Designing a nanobody against a DUF4157 domain-containing protein

The target is a DUF4157 domain-containing protein from Orenia metallireducens.

Target sequence: MQLRHVKKTAKKAGIGLKGVKVKIVRDPDLMGRDLYGYAGGNRIQLYPDAFSSRENLVKTLGHERMHIYQESIFGKPKDTTTLNKFEKAAYGSEEMWWDHYLNNKGK

Starting nanobody, numbered sequentially along the chain: QVQLQESGGGLVQAGGSLRLSCKASGISLSNPDMTWYRQAPGKERELVALIIGEVLTRTVDSVKGRFTISRDNVQNTVYLEMNNLKPEDTAVYYCNAWVTETMRHYWGQGTQVTVSS

Co-folded model of the target and the binder:
């Protein structure tokens, strides 16, 4: 779990991380808790479950990158309805990021 | 410093097409999230289309299938291709870049699109 590997993976997936501060949260007690990532401002945190597969890492990065954009446009969600819309859009992007990664794998 | 310049607006008949351009200087457009907004007289500015990274594009439902956003990293330009234009598309169109390094939005000055019936 190295930052260099994360940045290379994001680049292959077409996920723009320039200017994004990425932190890998290394806490074994978080494994298996279905905690993948968090985003706020220009920061992304990656939890242990995000590294369970290349697909999970790509999807987590794309998902959290979407939240950075959403927050920049709309601010933080202030009710459950808005939160659900943001999550639906972020989940809806995950296959697109993964498909792009697969088209560029081997680099 | 960072500057965005829209162009390509004008007067067009309903059913016609226009391509808007947003040329950037002072930043590379390969990184910023780019969004097109529009504002009709007496209305609030509304999001029309966005592009995040190289691949993620979205349009609002009212323009879905008619408008396409794209970027050209060699020309440092973002485009909005508008087809089958309708009178309700009449507005000033603005491009916006959100630059993650600065956590700032940058706006162009806007370009007028007028669709006559």

All structures and binding effects here are computational predictions, and none comes from an experimental measurement.

1. The first candidate, p.Thr100Val in the nanobody's CDR3, is expected to leave affinity about the same. Valine keeps threonine's branched shape but replaces its hydroxyl with a methyl group. Neither version has a reliably modelled binding position, so there are no contacts to compare. The starting design remains the current lead.

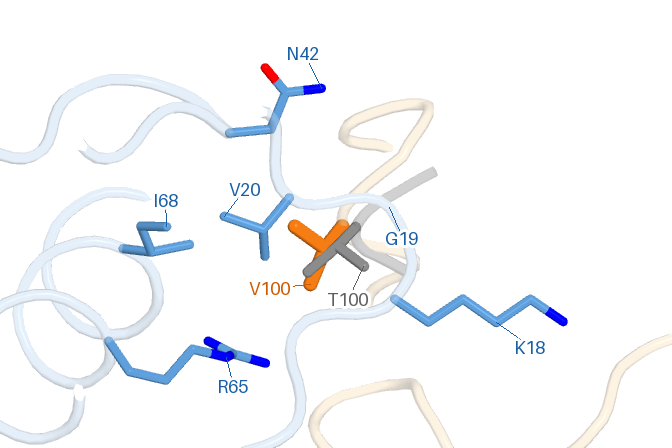
The p.Thr100Val change near target Lys18, Val20 and Asn42, with the old side chain in gray, the new one in orange and target residues in blue. These views use one predicted model apiece and draw its polar contacts as dashes; the text follows the consensus of the predictions, so the two can differ.

2. Combining p.Thr35Val/p.Met103His, in CDR1 and CDR3, is expected to reduce affinity. One change removes a hydroxyl, and the other swaps a flexible, greasy chain for a polar ring. The binding position is still uncertain, so contacts cannot explain the decline. Both changes are dropped.

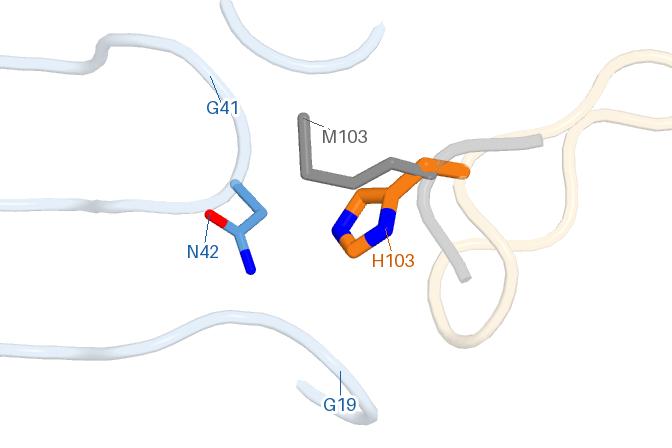
The p.Met103His change with target Gly19, Gly41 and Asn42.

3. The pair p.Asn31Asp/p.Arg104Lys is expected to enhance affinity, and the model now places the nanobody with confidence. In CDR1, the negatively charged Asp31 rests against target Lys18 and forms a salt bridge with it. Lys104 in CDR3 makes no consistent target contact. The charge pairing is a plausible explanation, though neither change is tested alone. This becomes the current lead.

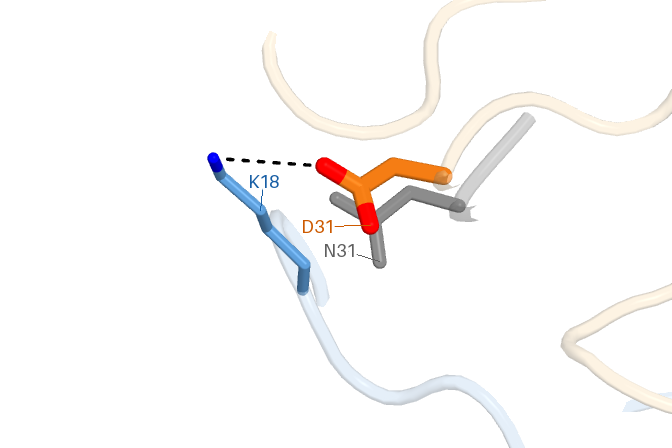
The p.Asn31Asp change with target Lys18.

4. With p.Trp98Phe in CDR3, affinity is expected to rise. Tryptophan lies against target Ile68 and Ser72, while the smaller phenylalanine also reaches Tyr69, perhaps because it sits more easily along this helix. Elsewhere, nanobody Tyr37 gains a hydrogen bond to target Tyr69 as Leu50 loses touch with it. Nanobody Ile52 and Leu56 pick up target Trp97 and Ser93, respectively. Phe98 is carried forward.

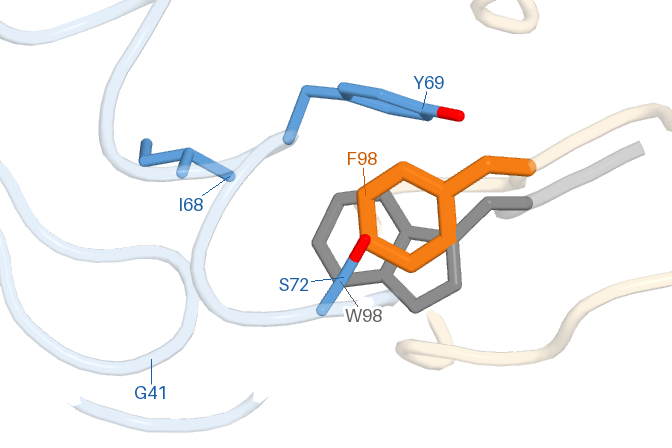
The p.Trp98Phe change with target Ile68, Tyr69 and Ser72.

5. Next, p.Gly53Leu/p.Phe98His is expected to reduce affinity sharply. In the current lead, CDR2's Gly53 just grazes target Gly14 and Gly16, and Phe98 covers target Ile68, Tyr69 and Ser72. The candidate has no dependable binding position. Leucine may crowd the target loop, or histidine may be too polar for the patch under Phe98. Neither is kept.

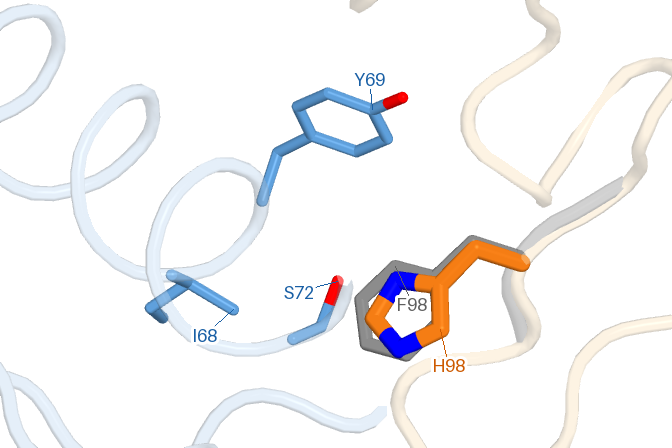
The p.Phe98His change laid onto the earlier design's pose, with target Ile68, Tyr69 and Ser72.

6. For p.Glu54Gln in CDR2, expected affinity hardly moves. Both residues lie against target Gly14 and share a backbone-to-backbone hydrogen bond with it. That bond needs no side-chain charge, which may be why a neutral amide of similar size serves equally well here. The current lead keeps Glu54.

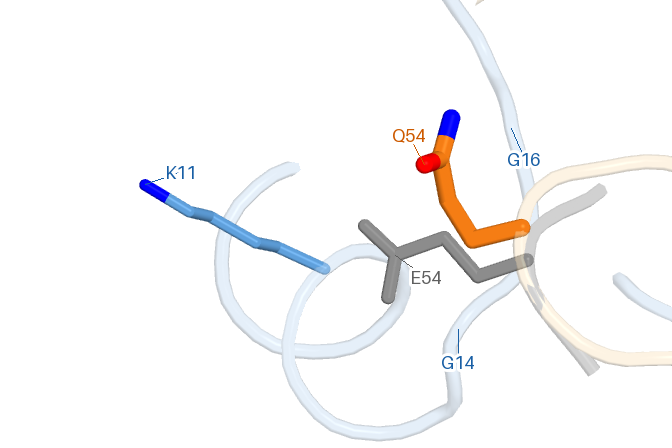
The p.Glu54Gln change with target Lys11, Gly14 and Gly16.

7. Making p.Asp31Tyr/p.Ile52Pro is expected to reduce affinity greatly, and the nanobody can no longer be placed reliably. Tyrosine lacks the charge that pairs Asp31 with target Lys18. Proline could distort CDR2 where Ile52 nestles against target Arg65, Met66, Tyr69 and Trp97. Either could be responsible, and both are discarded.

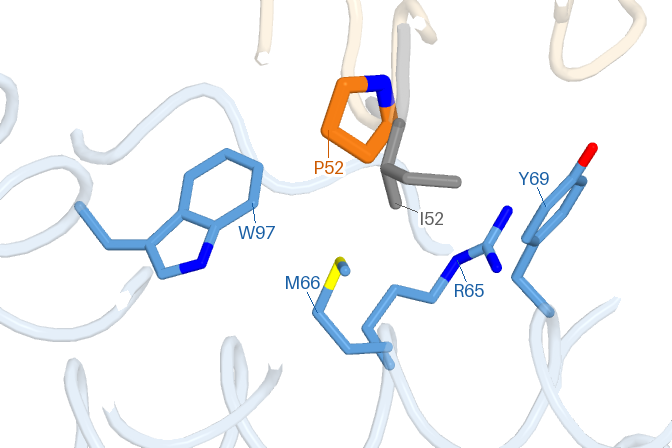
The p.Ile52Pro change with target Arg65, Met66, Tyr69 and Trp97.

8. The candidate p.Thr35Ser/p.Gly53Glu brings a large expected loss of affinity. Before the changes, nanobody Thr35 only brushes target Tyr69, and Gly53 skims target Gly14 and Gly16. Afterwards the binding position is uncertain. Light contact need not mean spare room, and glutamate may not fit where glycine does, though a role for Ser35 cannot be excluded. The current lead stands.

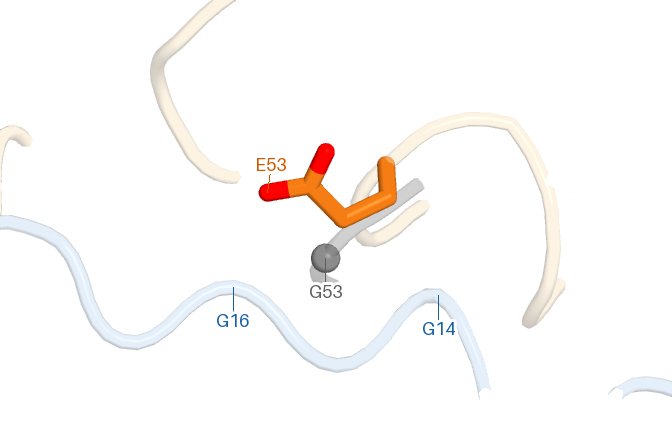
The p.Gly53Glu change with target Gly14 and Gly16.

9. Together, p.Leu56Tyr/p.Met103His are expected to reduce affinity steeply. Leu56 in CDR2 occupies a largely hydrophobic patch of target Met66, Ser93, Met96 and Trp97, while Met103 in CDR3 lies across target Gly41 and Asn42. With rings in both places, the model finds no convincing arrangement. This candidate cannot separate the changes, and it is set aside.

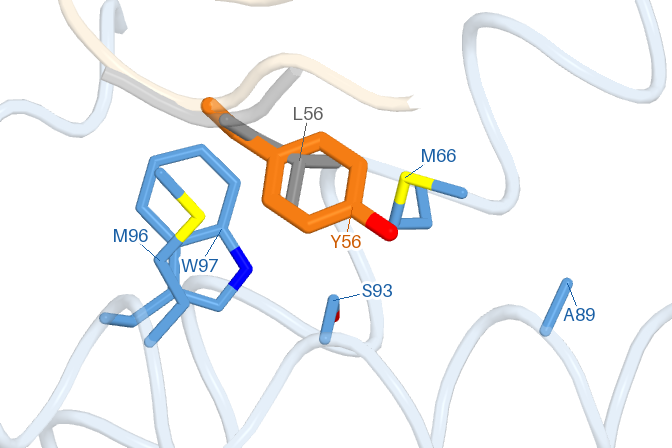
The p.Leu56Tyr change with target Met66, Ser93, Met96 and Trp97.

10. Shortening a CDR2 side chain with p.Glu54Asp is expected to reduce affinity. The backbone hydrogen bond and packing with target Gly14 both survive, and nanobody Leu50 even regains contact with target Tyr69, so the contacts do not explain the result. Since glutamine is tolerated, length may matter more than charge in this design. Glu54 stays.

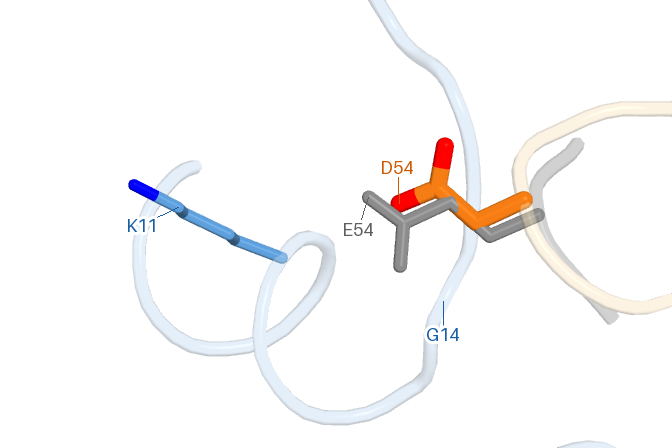
The p.Glu54Asp change with target Lys11 and Gly14.

11. In CDR3, p.His105Leu is expected to reduce affinity by a wide margin. Histidine hydrogen-bonds to both the backbone and side chain of target Ser72, and leans on Ser72 and Ile73. Leucine's side chain can form neither bond, which may be why the binding position becomes unreliable. The change is not adopted.

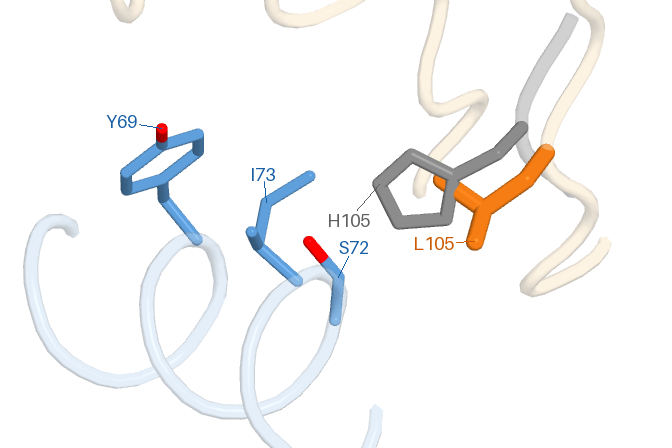
The p.His105Leu change with target Tyr69, Ser72 and Ile73.

12. At the same position, p.His105Phe is also expected to reduce affinity greatly, again leaving the placement uncertain. Phenylalanine offers a flat ring but lacks histidine's nitrogens. Taken with leucine, this suggests that hydrogen bonding to target Ser72 matters more than ring shape or greasy bulk. His105 is retained.

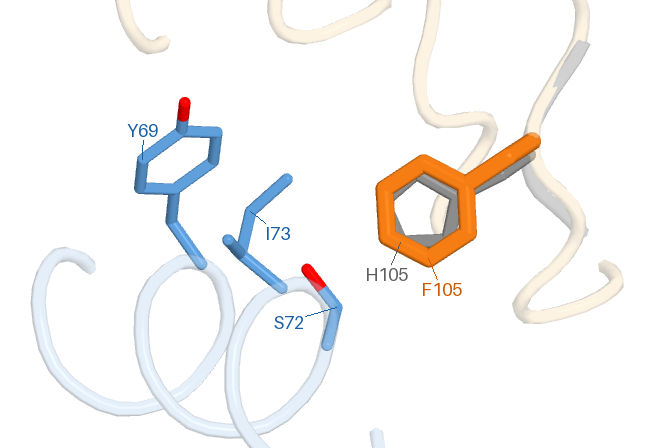
The p.His105Phe change with target Tyr69, Ser72 and Ile73.

13. Trimming a carbon with p.Ile52Val in CDR2 is expected to enhance affinity substantially. Valine touches the same target residues as isoleucine: Arg65, Met66, Tyr69 and Trp97. Around it, nanobody Glu54 gains a salt bridge to target Lys11, and Leu50 returns to target Tyr69. Nanobody Tyr37 and Phe98 lose their respective hydrogen bond and packing with Tyr69, and Arg58 loses its bond to the backbone of target Ala89. The smaller side chain may let CDR2 settle more comfortably. This is the new current lead.

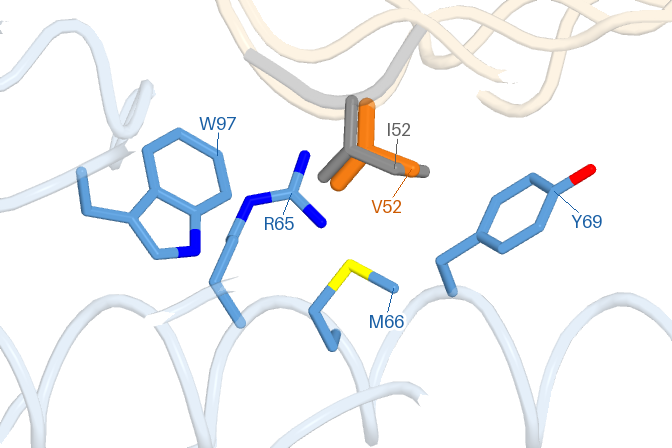
The p.Ile52Val change with target Arg65, Met66, Tyr69 and Trp97.

14. With p.Gly53Thr/p.Glu101Tyr, affinity is expected to fall a long way. Thr53 turns glycine's glancing contacts into packing against target Ile15, Gly16 and Arg65, plus a hydrogen bond to the Gly14 backbone. In CDR3, Tyr101 still touches target Gly19 but loses the backbone hydrogen bond to Asn42. Nanobody Glu54's salt bridge to target Lys11 also disappears. The losses may outweigh the gains, though neither change can be singled out. Both are dropped.

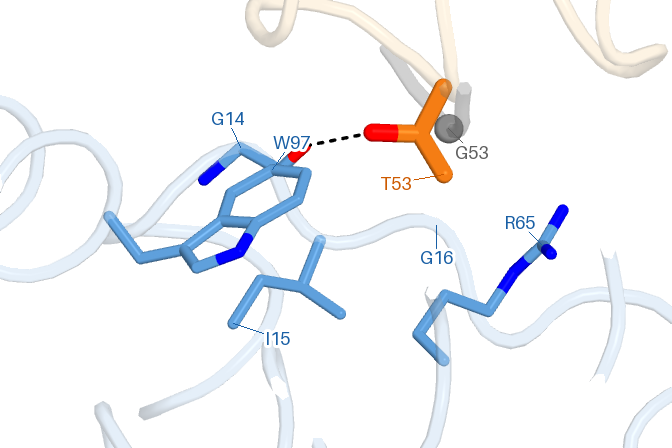
The p.Gly53Thr change with target Gly14, Ile15, Gly16 and Arg65.

15. The CDR1 change p.Asp33Asn is expected to reduce affinity severely. Asparagine still rests on target Tyr69 but loses the salt bridge to Arg65. Nanobody Thr100 picks up a hydrogen bond to that arginine and touches target Gly19 and Asn42. Meanwhile, Val52 slips off target Arg65 and Met66, and Glu54 loses its bridge to target Lys11. Aspartate and asparagine are nearly the same shape, so the charge probably anchors this region. Asp33 stays.

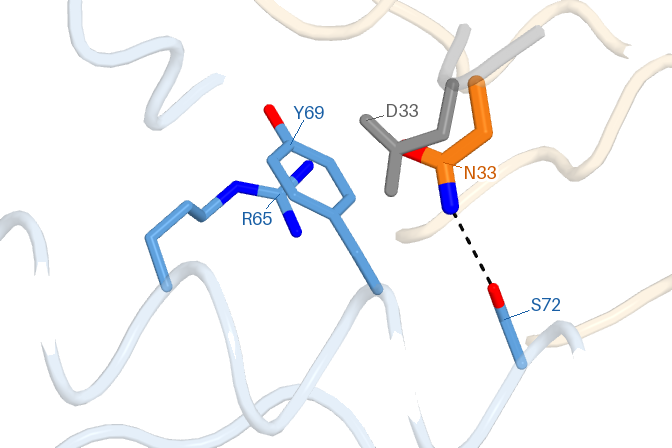
The p.Asp33Asn change with target Arg65, Tyr69 and Ser72.

16. On its own, p.Leu56Tyr is expected to leave affinity essentially unchanged. Tyrosine covers target Met66, Ser93, Met96 and Trp97 just as leucine does, so this patch seems to accept a ring. That points toward His103 as the problem in candidate 9, although the current lead has since acquired Val52. Leu56 is kept.

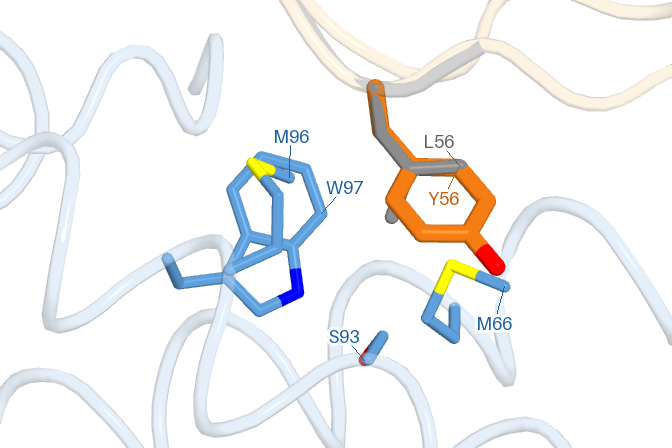
The p.Leu56Tyr change with target Met66, Ser93, Met96 and Trp97.

17. Adding a carbon with p.Val55Ile in CDR2 makes little difference to expected affinity. Both branched side chains lie against target Gly14, Met96, Trp97 and His100. The backbone hydrogen bond to Gly14 drops out with isoleucine, apparently at little net cost. Val55 remains.

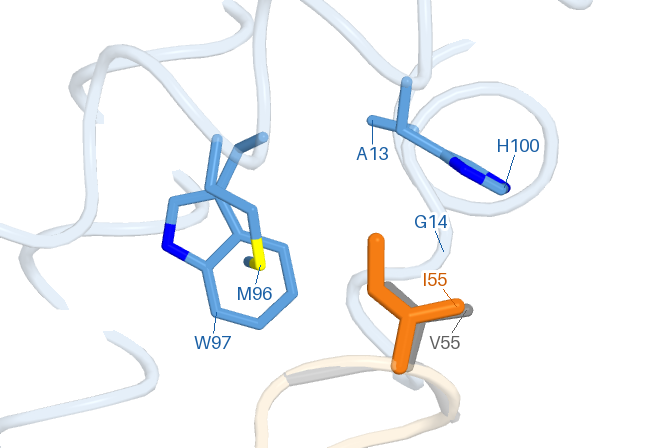
The p.Val55Ile change with target Gly14, Met96, Trp97 and His100.

The best design overall is candidate 13, which carries p.Asn31Asp/p.Ile52Val/p.Trp98Phe/p.Arg104Lys. Its interface is confidently modelled, and it is expected to bind far more strongly than the starting nanobody.

Final sequence: QVQLQESGGGLVQAGGSLRLSCKASGISLSDPDMTWYRQAPGKERELVALIVGEVLTRTVDSVKGRFTISRDNVQNTVYLEMNNLKPEDTAVYYCNAFVTETMKHYWGQGTQVTVSS

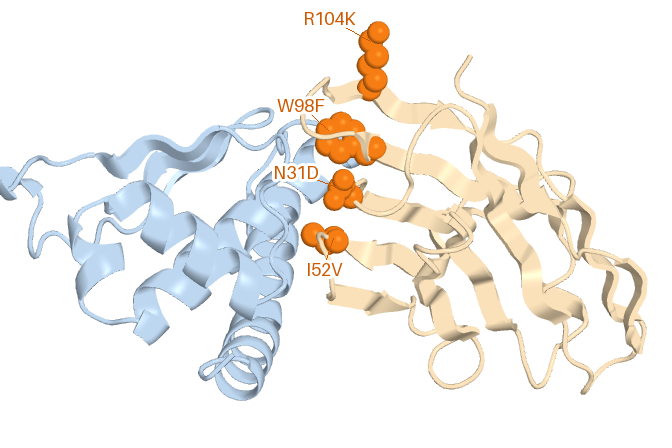
The whole final complex, with the target in pale blue, the nanobody in pale orange and side chains that differ from the start as orange spheres.

The predictions favor acidic nanobody residues facing the target's positive charges: Asp31 at Lys18, Asp33 at Arg65 and Glu54 at Lys11. The evidence for charge is clearest at Asp33. They also favor a compact hydrophobic Val52 against target Arg65, Met66, Tyr69 and Trp97. Beside it, nanobody positions 55 and 56 cover target Met96 and Trp97, accepting valine or isoleucine at 55 and leucine or tyrosine at 56. Target Tyr69 also receives packing from nanobody Leu50 and a hydrogen bond from Thr35.

In CDR3, the predictions favor phenylalanine over tryptophan at 98 and a hydrogen-bonding histidine at 105, both against target Ser72. Nanobody Thr100, Glu101 and Met103 line the target loops around Gly19 and Asn42.

The predictions argue against neutralizing Asp33, shortening Glu54 or putting a nonpolar side chain at 105. Replacing Gly53 or Met103, or placing proline at 52, also looks risky, though those changes appear only in combination with others.